The binder covers a patch of strands and adjoining loops on the effector component of propane 2-monooxygenase, from the Terrabacteria group. This surface offers tyrosine and histidine rings to pack against, an arginine to pair with, and backbone groups available for hydrogen bonding.

Target sequence: MSSMQFGAATEFSNKCGVTLMNTPIGRVVAEVMGAKEGVELTEYPSMIRVDGVKLLSFDYDELTEALGEEFDGSIFEEISSTHYGRMVHLDDKTMLFASPEDAAEYIGFDLTAK

Starting minibinder, 72 residues: GPPPGIDEMETVAVQAKSEEELRKNFEYFKKNFSKEEIKKNIEIILQLAKEIPNLPISKENVRVLKEILKEL

Predicted starting complex, target first:
């Protein structure tokens, strides 16, 4: 047994995740995302949890096509609640990064206050 | 950038490296959001920590969140 791995317990997580409402729109989003590699869904009566590795990218054109009506950032905000990771809101998508370094080129806000 | 919203609370809870850091960051939420909003979001985070085994939140941070919830 090796116990020399103290540093390994502090490894940086490469996971991110967001909670969606379990409504018709939320279920469409979850279905689209759940078909992607590395994405895990956990369903509750009122919520659907979407967890991914490194990045979850919620592309509005893709979601509009799946929903059959326009999906944009306003709708994403209505159906989403708590998340972990660095979330970046763009005109054509919302991105959720596990690593703030990967989000750096898109940064429009600071996840850590002071 | 814009200040964190209530939806950032889970990220803060996951990323805090000590009880001191977690409580300091939660003073921001207490100052800027209602007790009801904070309680609701802590309860969601605690449910996720219980039911999603790969959520990377430490046992210490879960314990501190439970204490903060009682103090509200």
């Amino acid at each position: 047994m090796s116990s020399m791995q103290f540093g390994a317990a502090t490894e940086f997580s490469n996971k991110c995740g967001v909670t969606l409402m379990n409504t018709p729109i939320g279920r469409v989003v979850a279905e689209v995302m759940g078909a992607k590699e590395g994405v895990e869904l956990t369903e509750y009566p009122s919520m659907i949890r979407v967890d991914g590795v490194k990045l979850l990218s919620f592309d509005y054109d893709e979601l509009t096509e799946a929903l059959g009506e326009e999906f944009d950032g306003s709708i994403f905000e209505e159906i989403s609640s708590t998340h972990y990771g660095r979330m970046v809101h763009l005109d054509d998508k919302t991105m959720l990064f596990a690593s703030p370094e990967d989000a750096a080129e898109y940064i429009g806000f600071d996840l850590t206050a002071k | 950038g814009p200040p964190p919203g209530i939806d950032e609370m889970e990220t803060v809870a996951v990323q805090a490296k000590s009880e001191e850091e977690l409580r300091k960051n939660f003073e921001y939420f207490k100052k800027n959001f209602s007790k009801e909003e904070i309680k609701k979001n802590i309860e969601i985070i605690l449910q996720l920590a219980k039911e999603i085994p790969n959520l990377p939140i430490s046992k210490e941070n879960v314990r501190v969140l439970k204490e903060i919830l009682k103090e509200l």

The structures here are modeled, and every effect on binding is predicted from them rather than measured. All swaps are in the binder, and target residues are labeled as such. Each candidate is built on the current lead, initially the starting design, and its swaps carry forward only if it takes over.

## Candidate 1

The swaps are p.Asn25Met, p.Ile45His and p.Leu55Val. Asn25 in helix 2 has no consistent target contact, Ile45 in helix 3 grazes target Thr82, and loop residue Leu55 rests on target Tyr84.

In this variant, the predicted bond with the target is far weaker than in the starting design. No reliable bound arrangement emerges. Valine may fall short of the tyrosine, or histidine may disturb hydrophobic packing, but the effects cannot be separated.

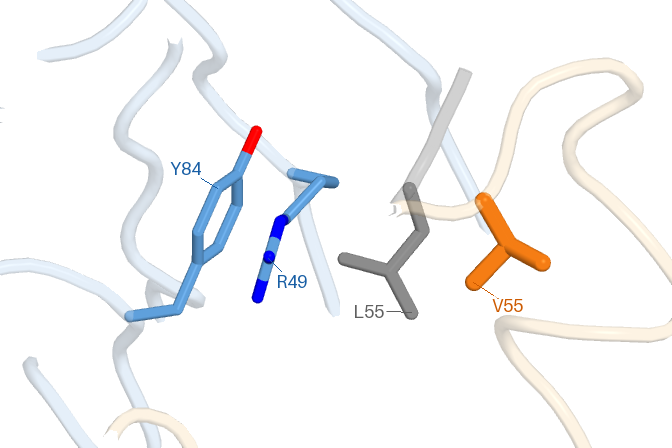
The p.Leu55Val swap on the earlier pose, with the old side chain gray, the new one orange, and target Arg49 and Tyr84 blue. In every panel, a dashed line is a polar contact in that particular model; the text counts only contacts that most of the models share.

## Candidate 2

Here p.Asp7Glu, p.Val14Ser and p.Lys30Ile come together. In helix 1, Asp7 packs against target His83 and hydrogen-bonds to it through its backbone, while Val14 touches target Tyr84. Lys30 in helix 2 has no steady partner on the target.

For this binder, the trio is predicted to hinder binding severely. Its placement becomes uncertain, possibly because a small, polar serine covers the tyrosine ring poorly.

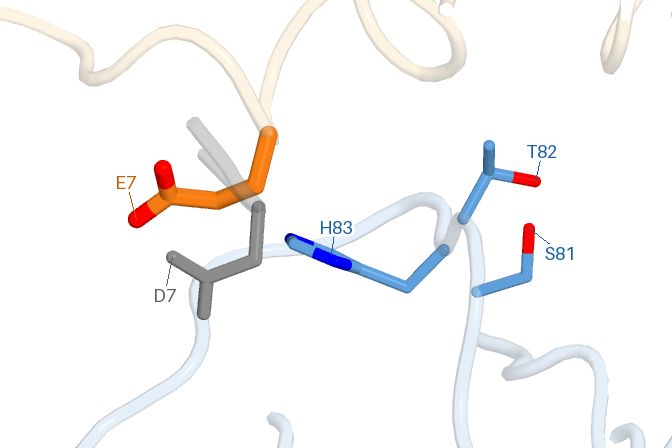
The p.Asp7Glu swap beside target Ser81, Thr82 and His83.

## Candidate 3

This one combines p.Asp7Glu, p.Thr11Ile and p.Glu51Asp. Asp7 engages target His83, Thr11 in helix 1 hydrogen-bonds to the backbone of target His83 and Gly85, and Glu51 in helix 3 lies against target Tyr44.

With these swaps, affinity will probably decrease sharply. The model finds no convincing fit. Isoleucine lacks threonine's hydroxyl, so lost hydrogen bonds are one plausible cause.

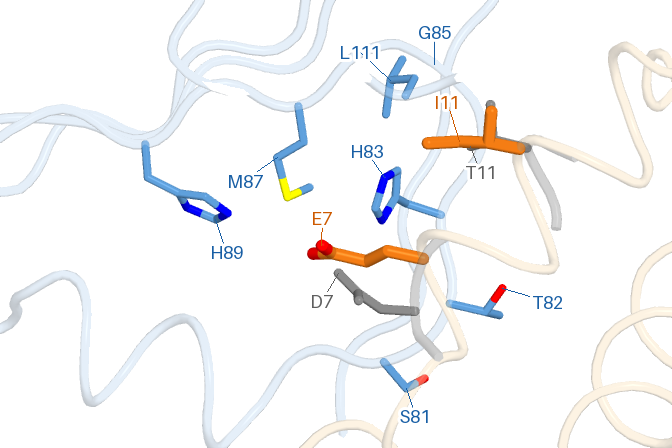
The p.Asp7Glu and p.Thr11Ile swaps on the earlier pose, near target Thr82, His83 and Gly85.

## Candidate 4

The swaps are p.Asp7Ser, p.Val14Ile and p.Asn41Lys. Asp7 and Val14 contact target His83 and Tyr84 respectively, and Asn41 in helix 3 just brushes target Thr82.

After these changes, predicted affinity is much higher, and this becomes the current lead. Ser7 keeps the backbone-to-backbone bond with target His83, Ile14 sits against target Tyr84, and Lys41 hydrogen-bonds to target Ser81 while lying along target Thr82. The binder shifts, taking Ile52 off target Arg49 and engaging the target's N-terminal segment: Ala16 and Lys17 bond to the backbone of target Gly7, and Glu19 meets target Phe6. Isoleucine's extra bulk and lysine's reach may both contribute, though this candidate isolates neither.

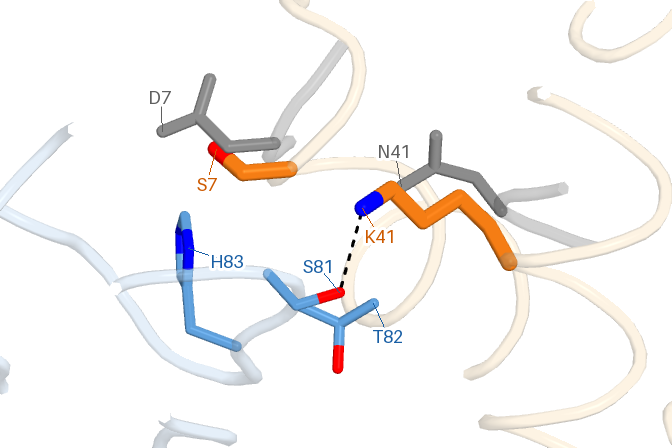
The p.Asp7Ser and p.Asn41Lys swaps with target Ser81, Thr82 and His83.

## Candidate 5

The lone swap, p.Glu37Leu, replaces a helix 3 residue with no lasting target contact.

Next to the current lead, this variant is predicted to bind far worse. Leu37 makes no lasting contact either, yet the binder moves, and Ala16, Lys17 and Glu19 lose their hold on target Gly7 and Phe6. Contacts at position 37 do not explain why.

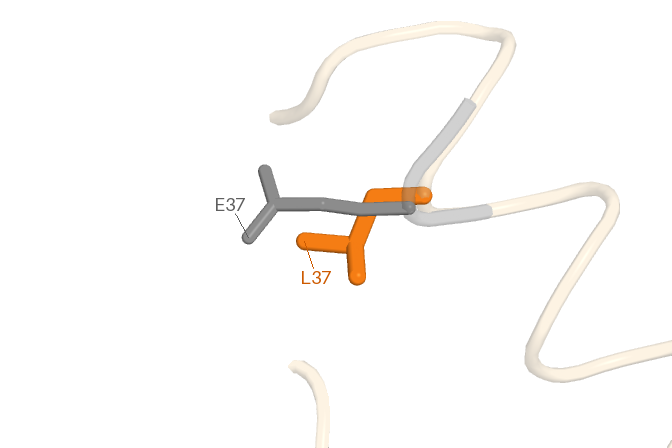
The p.Glu37Leu swap, with no target residue near enough to draw.

## Candidate 6

Now p.Glu51Asp is tried alone. In the current lead, Glu51 both packs against target Tyr44 and hydrogen-bonds to it.

In this variant, the modeled bond with the target is stronger, making it the current lead. Asp51 makes the same kinds of contact, so these alone do not explain the gain. A shorter acid may give up less flexibility on binding.

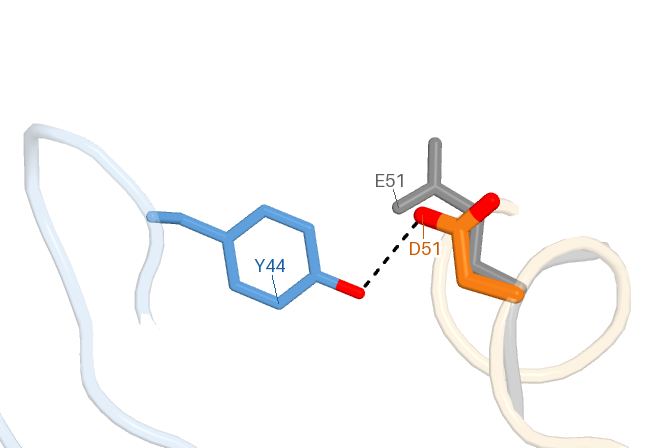
The p.Glu51Asp swap beside target Tyr44.

## Candidate 7

The swap p.Ile14Val restores the starting residue where Ile14 rests on target Tyr84.

For this binder, the reversal is predicted to hinder binding greatly. Val14 still reaches the ring, but the binder repositions, separating Ala16, Glu19 and Pro56 from target Gly7, Phe6 and Ala9 respectively. Isoleucine's additional carbon likely helps seat the binder where it can reach that segment.

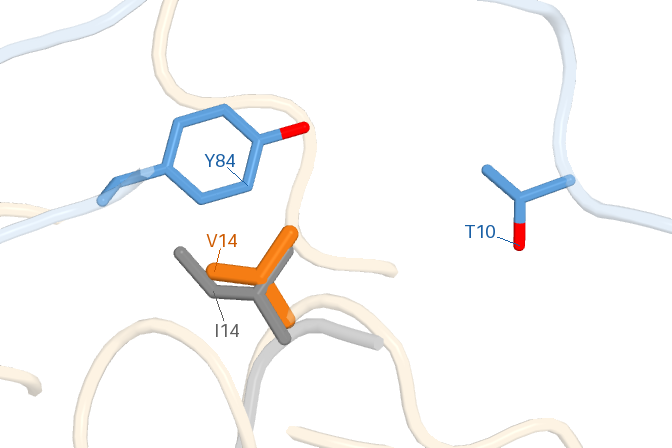
The p.Ile14Val swap with target Thr10 and Tyr84.

## Candidate 8

This candidate carries p.Ser7Leu, p.Ala16Trp and p.Leu48Gln. Ser7 and loop residue Ala16 pair backbone to backbone with target His83 and Gly7 respectively, and Leu48 in helix 3 leans on target Arg49.

Given these swaps, affinity will probably fall steeply. No dependable complex is modeled. Tryptophan could crowd the loop, and glutamine could weaken packing along the arginine's hydrocarbon stem.

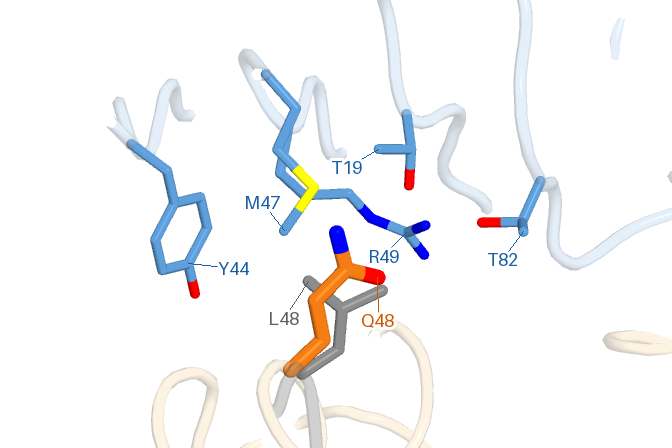
The p.Leu48Gln swap on the earlier pose, near target Tyr44, Met47 and Arg49.

## Candidate 9

The swaps are p.Glu10Leu, p.Glu19Gln and p.Ser58Gln. Glu10 in helix 1 forms a salt bridge with target Arg49, hydrogen-bonds to target Thr82 and the target His83 backbone, and packs along target residues 82 to 84. Glu19 in helix 2 touches target Phe6, and loop residue Ser58 bonds to the backbone of target Gln5, Ala8 and Ala9.

After these swaps, computed affinity is far lower. The binder has no well-defined position. Leucine cannot reproduce Glu10's polar interactions, making it a likely contributor.

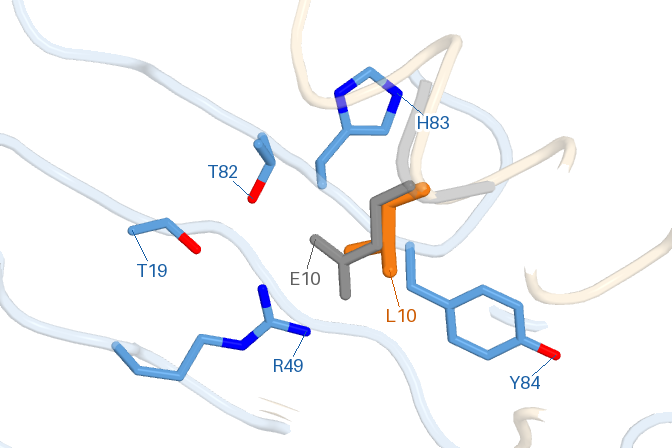
The p.Glu10Leu swap on the earlier pose, near target Arg49, Thr82, His83 and Tyr84.

## Candidate 10

Here p.Ser7His and p.Glu8Ser accompany p.Lys41Asn. Ser7 and Glu8 in helix 1 contact target His83, while Lys41 reaches target Ser81 and Thr82.

Compared with the current lead, this variant is expected to bind much worse. In a shifted arrangement, Ser8 bonds to the target His83 backbone, but His7 disengages and Asn41 only skims target Thr82. Ile44 picks up that threonine, while Ala16, Glu19 and Asn54 lose their contacts. Asparagine's shorter reach may be part of the problem.

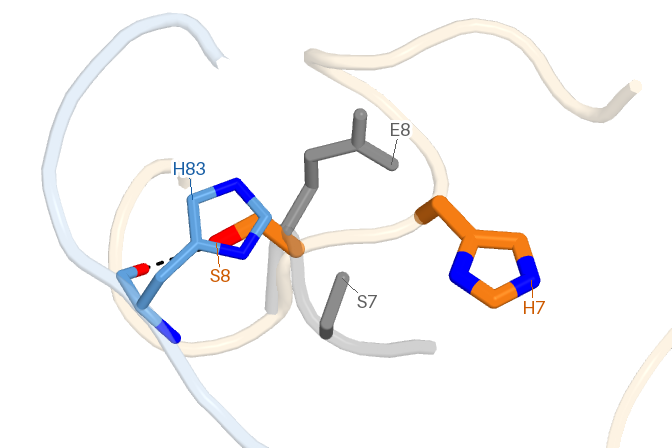
The p.Ser7His and p.Glu8Ser swaps at target His83, with the old binder overlaid on the new pose.

## Candidate 11

The swap p.Lys59Pro changes a helix 4 residue that lightly touches target Ser3.

In this variant, the predicted bond with the target is weaker than in the current lead. Pro59 grazes target Phe6, while Thr11, Ala16 and Glu19 lose contacts with target Tyr84, Gly7 and Phe6 respectively. Proline's restricted backbone may subtly alter the surrounding fit.

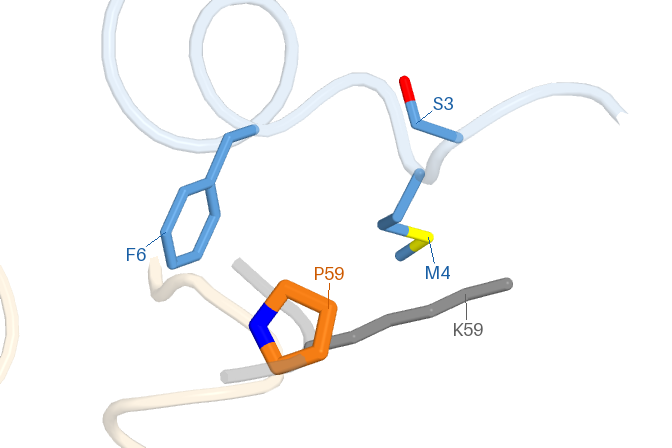
The p.Lys59Pro swap with target Ser3, Met4 and Phe6.

## Candidate 12

This set is p.Lys17Leu, p.Glu19Asp and p.Ile44Val. Loop residue Lys17 bonds to the target Gly7 backbone, Glu19 rests on target Phe6, and Ile44 in helix 3 meets target Met47.

For this binder, the set is predicted to hinder binding badly. Val44 packs against target Thr19, Met47 and Thr82, but Leu17 merely brushes target Glu11, Asp19 has no steady contact, and Ala16 loses its backbone bond. The losses along the target's N-terminal segment may outweigh the added packing.

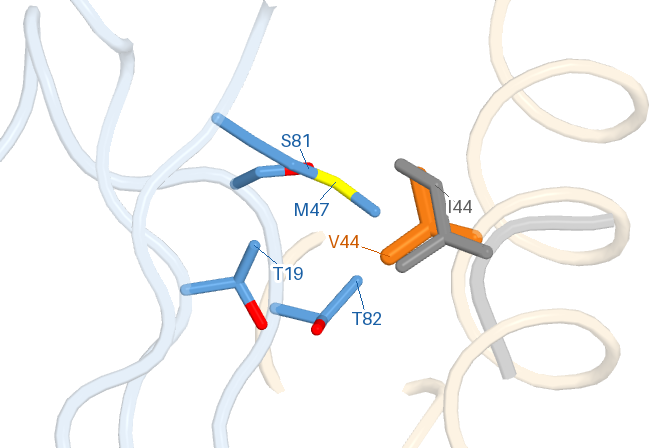
The p.Ile44Val swap among target Thr19, Met47, Ser81 and Thr82.

## Candidate 13

The swaps are p.Glu10Arg, p.Ile44Trp and p.Asp51Glu. Glu10 pairs with target Arg49, Ile44 touches target Met47, and Asp51 bonds to target Tyr44.

With these changes, affinity will probably decrease greatly. No trustworthy binding mode appears. Repulsion between the two arginines is a reasonable suspect, although tryptophan's bulk and the return to Glu51 could also matter.

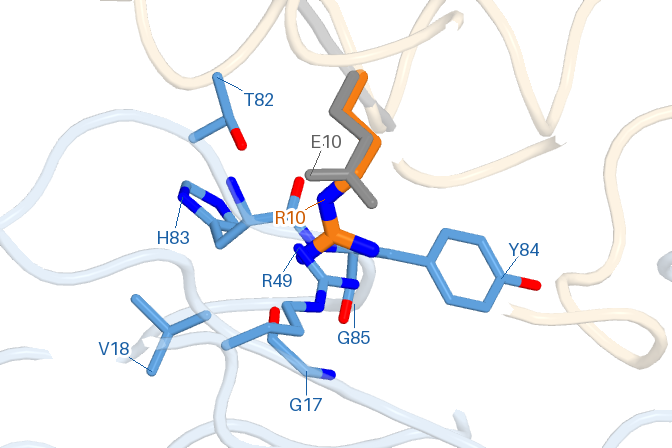
The p.Glu10Arg swap on the earlier pose, near target Arg49, Thr82, His83 and Tyr84.

## Candidate 14

This one joins p.Glu10Asp, p.Glu19Asp and p.Leu48Phe. Glu10 and Leu48 both contact target Arg49, and Glu19 lies against target Phe6.

After these swaps, expected affinity is much lower. The binder's placement is unresolved. Both acids keep their charge, so shortened reach or crowding by phenylalanine may be responsible.

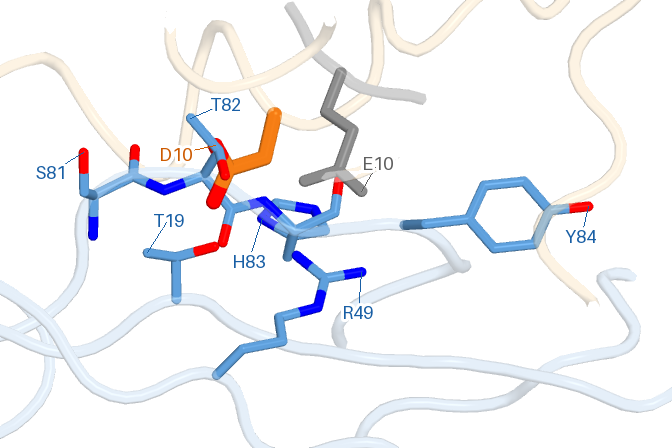
The p.Glu10Asp swap on the earlier pose, near target Arg49, Thr82 and His83.

## Candidate 15

The single swap p.Glu10Ser replaces the glutamate linking target Arg49, Thr82 and His83.

Next to the current lead, this variant is predicted to bind far worse, with no credible docked arrangement. This time the effect belongs to position 10 alone. Serine is uncharged and probably too short to sustain that network.

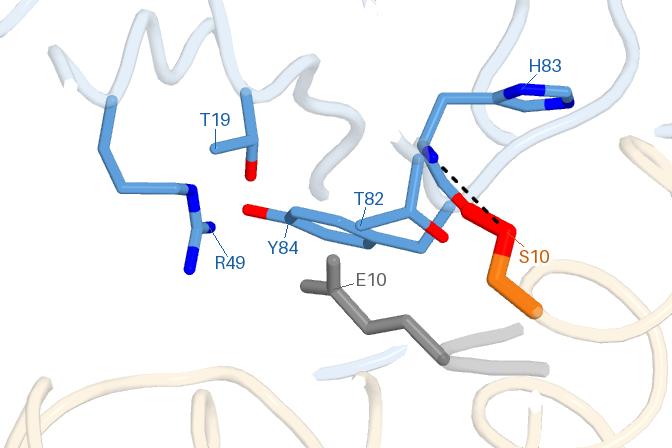
The p.Glu10Ser swap with target Thr19, Arg49, Thr82, His83 and Tyr84.

## Candidate 16

The swaps are p.Ser58Thr, p.Lys59Thr and p.Asn61Ser. Ser58 bonds to the backbone of target Gln5, Ala8 and Ala9, and Lys59 grazes target Ser3. Asn61 in helix 4 touches target Phe6 and bonds to the target Gly7 backbone.

In this variant, the computed bond with the target is weaker than in the current lead. All three new residues make only glancing contacts. Threonine's methyl may hamper hydrogen bonding at position 58, and Ser61 may be too short.

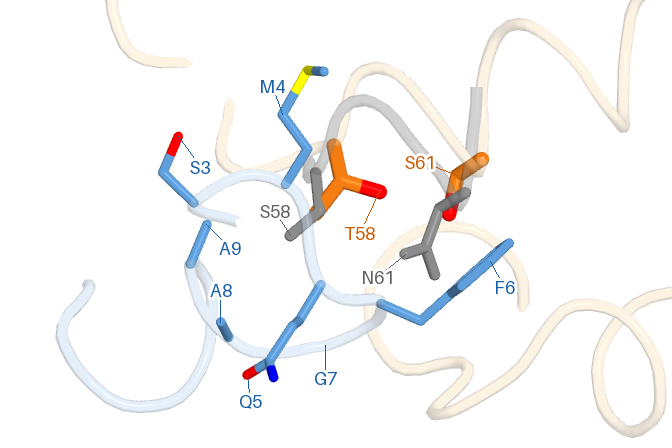
The p.Ser58Thr and p.Asn61Ser swaps along target Ser3 through Ala9.

## Candidate 17

Here the swaps are p.Glu19Asp, p.Ile52Val and p.Asn61Phe. Glu19 and Asn61 contact target Phe6, Asn61 also bonds to target Gly7, and loop residue Ile52 rests on target Thr42.

For this binder, the combination is predicted to hinder binding substantially. Asp19 and Phe61 find no steady partners, and Val52 only skims target Thr42, Arg49 and Asp51. Ala16, Asn54 and Pro56 also lose contacts. Shorter side chains at 19 and 52 and the missing amide at 61 could all contribute.

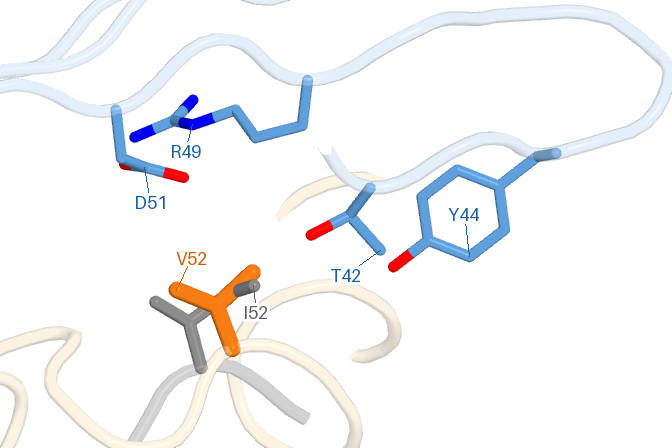
The p.Ile52Val swap near target Thr42, Tyr44, Arg49 and Asp51.

## What the predictions favor

The best design overall is candidate 6, carrying p.Asp7Ser, p.Val14Ile, p.Asn41Lys and p.Glu51Asp. Its interface is modeled with confidence, and it is predicted to bind far better than the start.

Final sequence: GPPPGISEMETVAIQAKSEEELRKNFEYFKKNFSKEEIKKKIEIILQLAKDIPNLPISKENVRVLKEILKEL

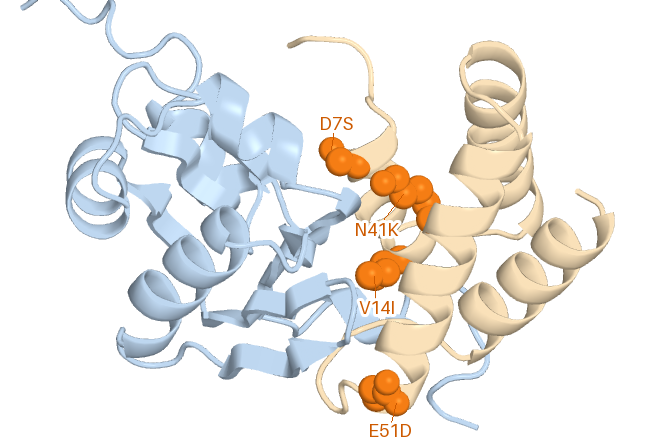
The final complex, with the target pale blue, the binder pale orange, and side chains that differ from the start as orange spheres.

The predictions favor a polar anchor around target Arg49 and target residues 81 to 85. Glu10 supplies a long acidic side chain, Thr11 a hydroxyl, Ser7 a backbone bond, and Lys41 a long hydrogen-bond donor, though only Glu10 is tested alone. At the target's tyrosines, single swaps favor isoleucine over valine at binder position 14 and aspartate over glutamate at 51. Aliphatic residues at 44, 48 and 52 add packing.

They also favor holding the target's N-terminal segment through the Ala16 backbone, the long side chains of Lys17 and Glu19, and the compact polar groups of Ser58 and Asn61. Every candidate seen to lose the Ala16 and Glu19 contacts is predicted to bind less well.

On this evidence, avoid replacing Glu10, trimming Ile14, or introducing Leu37 or Pro59. Aromatic residues at 16, 44, 48 and 61 and aspartate at 19 also look unfavorable, although each appears only alongside other swaps.